User: The target is the tRNA threonylcarbamoyladenosine biosynthesis protein TsaE from Marispirochaeta: MNSHRCSSPEETISFGRSVGASLTAGDIVSLEGSLGAGKTTMAKGIIEALGVAETVTSPTFTIISEYSGRLPVYHMDLYRIEDEEELIHLGIDEIIYAGGISIIEWIDRLPELPSRYLRVLLEVVQPSGDRLVTVETIEGPSPS

The starting binder is a nanobody: EVQLVESGGGLVQAGGSLRLSCVASGITVEESMLAWYRQPPGNERDWVATIYREGAGYADSVKGRFTVSRDNAKNTLYLQMNSLEPEDTATYYCWDLFSGIWGQGTLVTVSS

Computed backbone of the complex, before any changes:
Amino acid sequence: MNSHRCSSPEETISFGRSVGASLTAGDIVSLEGSLGAGKTTMAKGIIEALGVAETVTSPTFTIISEYSGRLPVYHMDLYRIEDEEELIHLGIDEIIYAGGISIIEWIDRLPELPSRYLRVLLEVVQPSGDRLVTVETIEGPSPS
Amino acid sequence: EVQLVESGGGLVQAGGSLRLSCVASGITVEESMLAWYRQPPGNERDWVATIYREGAGYADSVKGRFTVSRDNAKNTLYLQMNSLEPEDTATYYCWDLFSGIWGQGTLVTVSS
């Protein structure tokens, strides 16, 4: 599996723009990596490419941030979610499947993963602090 | 193994048009996230366009002038460049985001 190297936050944002620019209605992007790997920085690039002029900030404490780009954009950080009932009360499924674009940090906190999403993995390279970014489509088993 | 081969570069007058091709092997262009980048002389590579599934997006500097497309039967990615300007002079690369593989590049020179 080959990856793209980003050597600065600006390069991470620029890579995010190249990914975000082609997204369409209903697309789901999972941003994956350790704390501090640059997931929110990548999200900024993706969200900017979707035509959002607002300042993009981390949704770690708000859990969900909604932006208006060329279609609705939802940036979710599920890091602080402790159980599935919390997700149900927040209406996460309704948001993901509402026909906008969902950018999700810590997607593994979902009780059921979406059947199709774009996975963006960030890995920190030591000692440089560069990021290796891997992009792939994830497809789950067929429904039955 | 994944291989991407660009062609179609050359010398063109300002205001002119050019179509670049990127023939892929080892991947299916229909299923991949593919991008065009360009490297102007003495500068870093800049993103130009990305195509993925039903969507395509463009850098602000090329919107309305460039169109990315693909021919799934030929497993080929295209970049149609219209209304070319001298600042479009660069080596153009295709890139498969999923495999991380770059092509070798094709030179486009736009004269005034």

Where does it sit?

Reply: It covers a target helix around S18 and V19, nearby loops, and strands bearing H4, L118 and V135. Numbering runs sequentially along each chain, without an antibody scheme. All structures and changes in binding here come from computation, not measurement.

User: Is the G55A variant expected to keep, gain or lose binding?

Reply: It is likely to lose binding. In CDR2, G55 grazes target S22 and T24, while alanine rests against S22. Some contacts form elsewhere, but binder M33, T50 and R53 lose their packing against target V19, S22 and R116, respectively, so the methyl may shift the fit. The starting design remains the parent, the best so far.

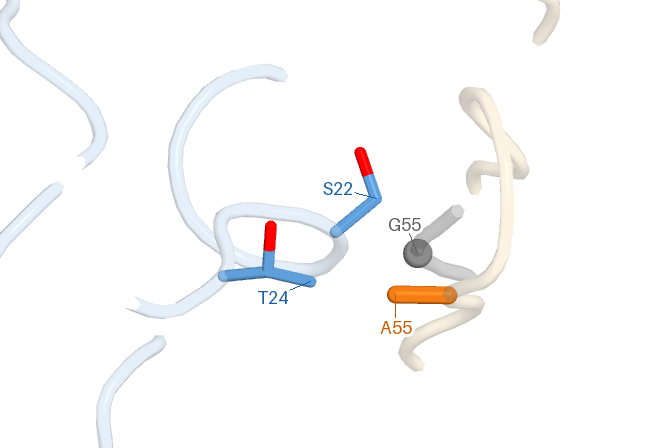
G55A beside target S22 and T24, with the old side chain gray, the new one orange and target residues blue. Dashes in these pictures mark polar contacts in a single prediction; the text goes by what most predictions agree on, which may be fewer bonds.

User: If S99Y were the only difference from the parent, would binding remain the same?

Reply: Yes, roughly, by prediction. In CDR3, S99 makes a backbone hydrogen bond to target N2, whereas tyrosine only brushes M1 and N2. Binder W95 also leaves target F15. These losses appear to cost little, but the parent stays.

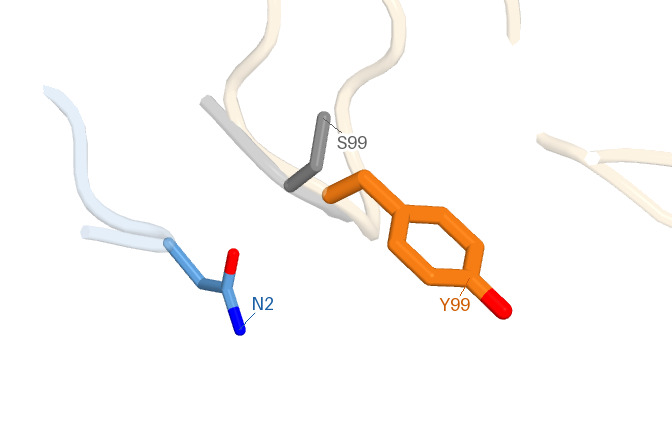
S99Y beside target N2.

User: Would the A56H variant bind more weakly than the parent, or more strongly?

Reply: Probably neither; the predictions are about equal. Both residues at this CDR2 position only skim target A21 and S22. A hydrogen bond appears between binder Y37 and target S18 without evident benefit, and A56 stays.

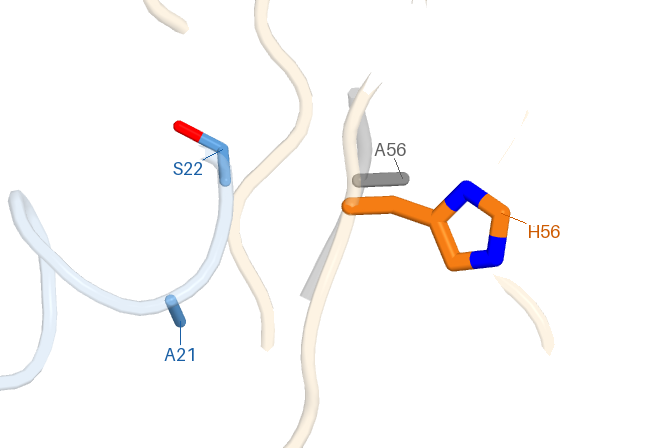
A56H beside target A21 and S22.

User: What outcome would you anticipate from F98Y?

Reply: A large predicted decline. F98 in CDR3 lies against target L118, V135, E136 and T137, and the tyrosine variant cannot be placed reliably. The added hydroxyl may be hard to bury on this partly hydrophobic strand surface. F98 stays.

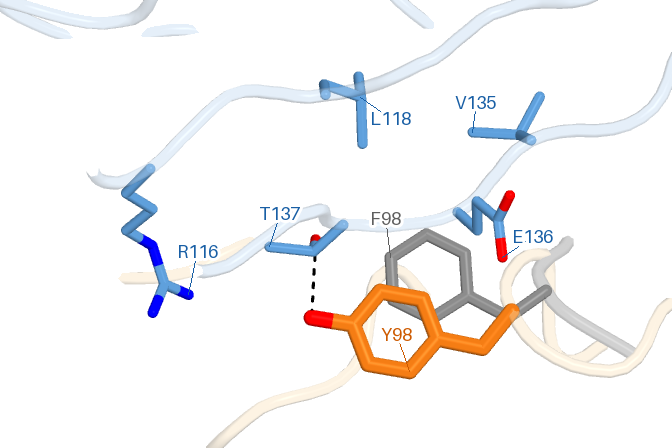
F98Y with target R116, L118, V135, E136 and T137.

User: Should T50Y keep, gain or lose binding?

Reply: It is expected to lose a great deal. T50 in CDR2 hydrogen-bonds to the backbone of target S18 and touches S22. Tyrosine yields no dependable complex, plausibly because its ring cannot fit so close to the helix. The parent stands.

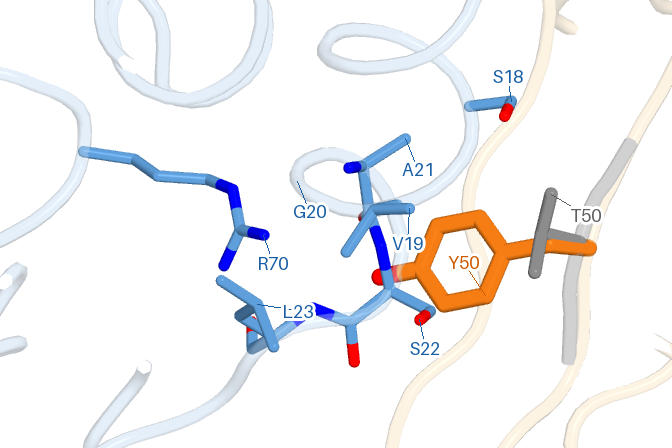
T50Y laid onto the parent's pose, with target S18 through L23 and R70.

User: With M33V and G55T together, would binding remain the same?

Reply: No, it is predicted to fall sharply. M33 in CDR1 reaches target V19 and L118, while G55 lies near S22 and T24. The variant's placement is uncertain. Valine may be too short, or threonine too bulky where even alanine fares worse, but their effects cannot be separated. Neither is kept.

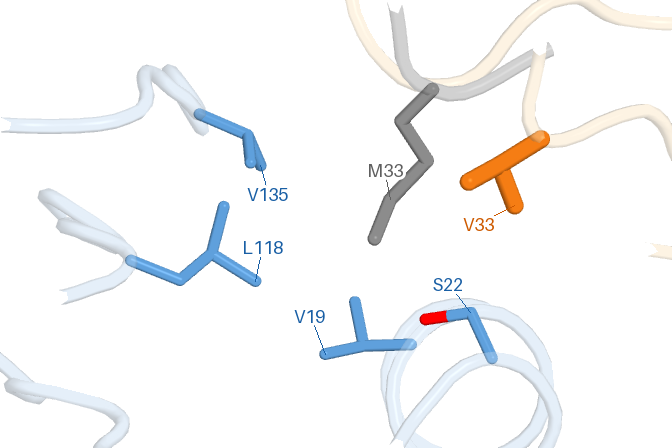
M33V with target V19, S22, L118 and V135.

User: Would Y52W with Y58Q bind more weakly or more strongly?

Reply: More strongly, the prediction says. In CDR2, Y52 hydrogen-bonds to target R116 and T137 and contacts L118. Tryptophan gives up those bonds and spans L23 and L118. Y58 grazes target A21, Q58 makes no lasting contact, and binder W47 gains target R17. Broader hydrophobic coverage is a plausible cause, though neither substitution is tested alone. This variant becomes the parent.

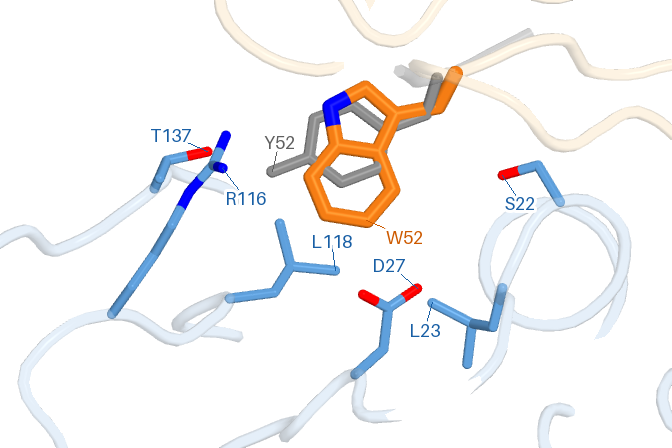
Y52W with target S22, L23, D27, R116, L118 and T137.

User: What would you anticipate from E54M plus L97P?

Reply: A steep decline in predicted binding. E54 in CDR2 lightly touches target T24, and L97 in CDR3 skims F15, S18, V19 and V135. The variant has no trustworthy binding geometry. Such light contacts hardly explain the loss, although proline could distort CDR3. Both are dropped.

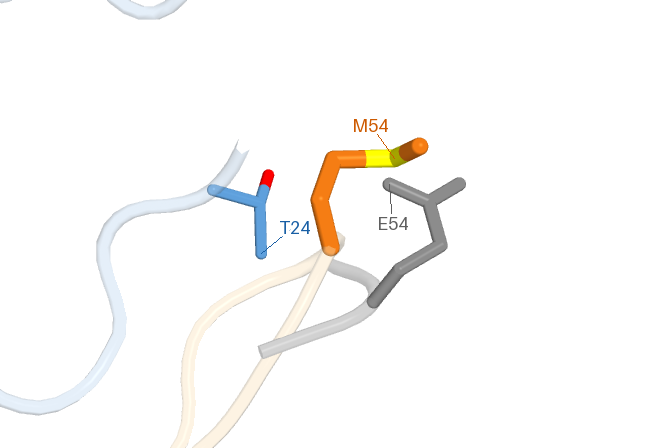
E54M laid onto the parent's pose, beside target T24.

User: Is G57A expected to keep, gain or lose binding?

Reply: It is likely to lose heavily. G57 in CDR2 only brushes target A21, yet alanine leaves no convincing complex. There may be no room for a methyl, or the backbone may need glycine's flexibility. G57 stays.

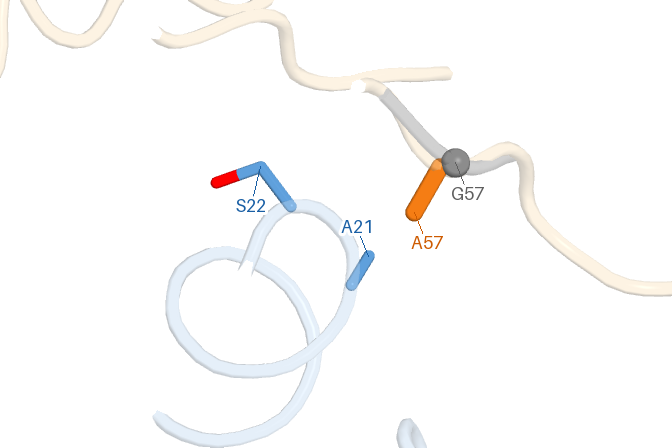
G57A laid onto the parent's pose, beside target A21 and S22.

User: If T50S and S99Q were the only differences, would binding remain the same?

Reply: No, it is predicted to increase. S50 keeps the hydrogen bond to the backbone of target S18 while shedding threonine's packing against S18 and S22. S99 only grazes target M1 and N2 in this parent, whereas Q99 makes a backbone hydrogen bond to N2. Binder R53 also moves clear of the like-charged target R116. Either substitution could be responsible, and both enter the new parent.

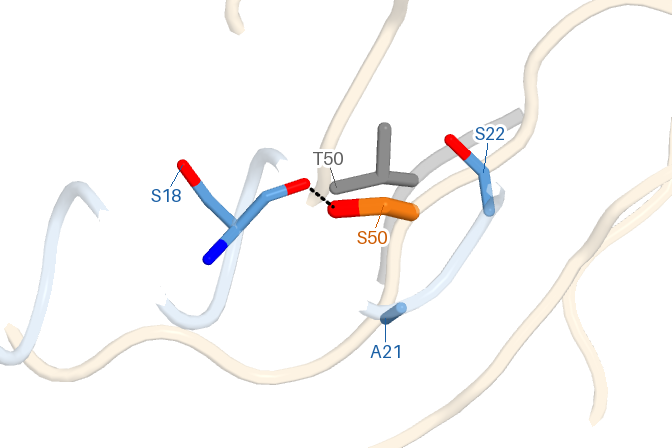
T50S with target S18, A21 and S22.

User: Would R53N with A56L bind more weakly or more strongly?

Reply: Weaker binding is expected. R53 in CDR2 forms a salt bridge with target D27 and a hydrogen bond to T24. The shorter, neutral asparagine loses both and merely brushes R116. L56, like alanine, skims target A21 and S22, so the lost polar contacts are the likelier cause. The parent is unchanged.

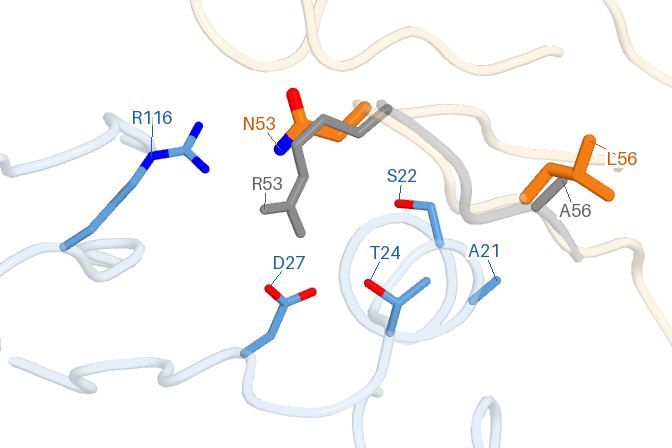
R53N and A56L with target A21, S22, T24, D27 and R116.

User: What outcome would you anticipate from S50G?

Reply: A large computed decline. Glycine removes the hydroxyl that presumably bonds to the backbone of target S18, and no reliable arrangement emerges. Together with the threonine and tyrosine results, this suggests a need for a small hydroxyl-bearing side chain. S50 stays.

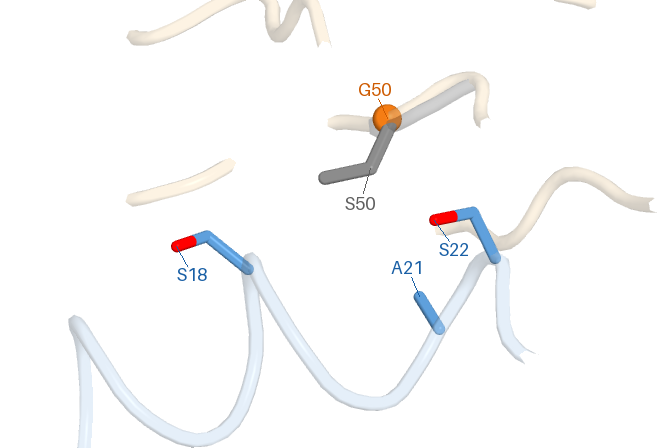
S50G laid onto the parent's pose, with target S18, A21 and S22.

User: Is W95Y expected to keep, gain or lose binding?

Reply: A gain is expected. W95 in CDR3 rests against target H4 and F15. Tyrosine gives up F15 but still lies against H4 and adds a hydrogen bond to it. Binder L97 now covers F15, and Q99 pairs backbone to backbone with target N2. The smaller ring may let CDR3 settle closer, outweighing binder R53's return toward target R116. This becomes the parent.

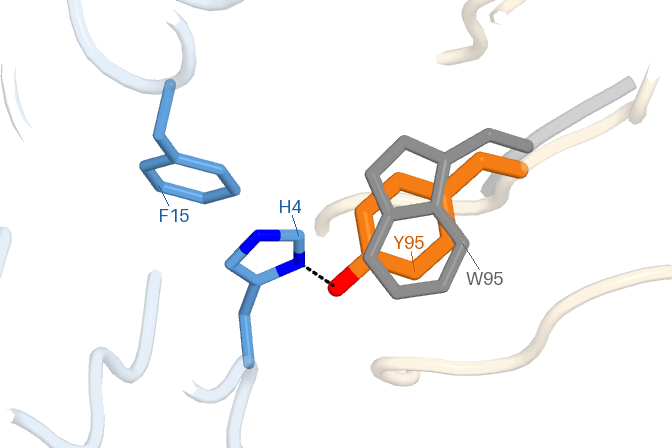
W95Y with target H4 and F15.

User: With R53N and E54Y, would binding remain the same?

Reply: No, it is predicted to drop greatly. N53 loses arginine's links to target T24 and D27 and finds no stable partner. E54 rests against target T24, whereas Y54 lies against R116. Both positions thus release the same target loop, which may explain the size of the loss. Neither is kept.

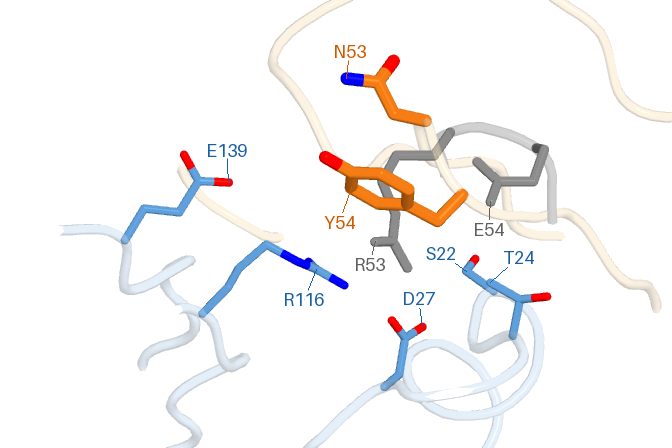
R53N and E54Y with target S22, T24, D27, R116 and E139.

User: Would L97P alone bind more weakly or more strongly?

Reply: More weakly, by prediction. L97 covers target F15, S18 and V19, while proline reaches only F15, probably leaving the helix less well covered. L97 stays.

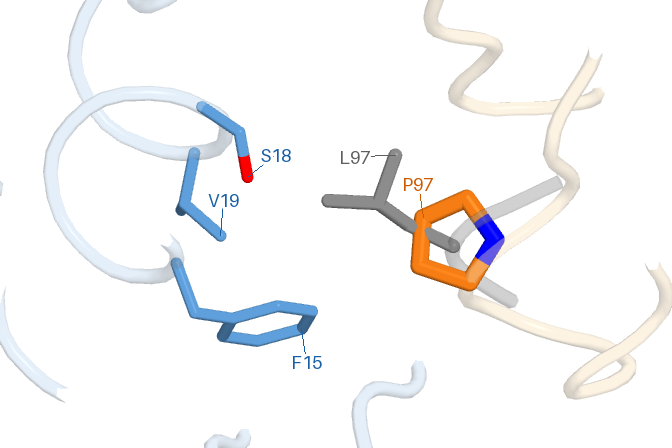
L97P with target F15, S18 and V19.

User: Which design is best overall?

Reply: The one carrying T50S, Y52W, Y58Q, W95Y and S99Q, with a confidently modelled interface and far better predicted binding than the start: EVQLVESGGGLVQAGGSLRLSCVASGITVEESMLAWYRQPPGNERDWVASIWREGAGQADSVKGRFTVSRDNAKNTLYLQMNSLEPEDTATYYCYDLFQGIWGQGTLVTVSS

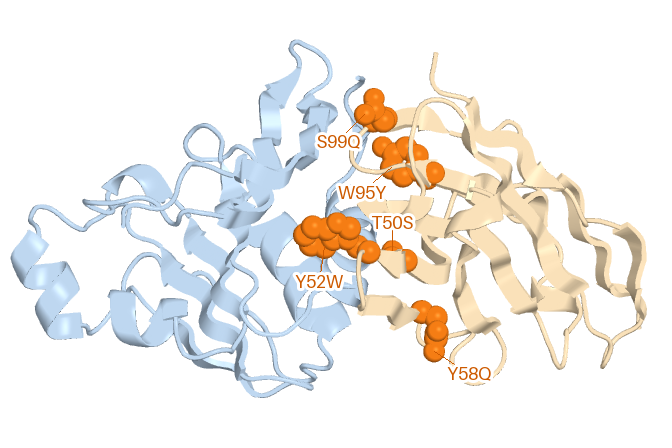
The whole final complex, with the target pale blue, the binder pale orange and side chains that differ from the start as orange spheres.

User: What does this target want from a binder?

Reply: The predictions favor hydrophobic coverage of its helix and strands: binder M33 on target V19 and L118, W52 on L23 and L118, L97 on F15 and V19, and F98 on L118 and V135. Framework Y37 and W47 also meet the helix around S18.

Around that core, they favor well-placed polar groups: a small hydroxyl-bearing residue at binder position 50 for the target S18 backbone, arginine at 53 for T24 and D27, tyrosine at 95 for H4, and backbone pairing between 99 and N2.

They disfavor enlarging binder G55 or G57, tyrosine or glycine at 50, proline at 97 and a hydroxyl on F98. Shortening M33 or R53 also looks unfavorable, though that evidence comes only from paired substitutions.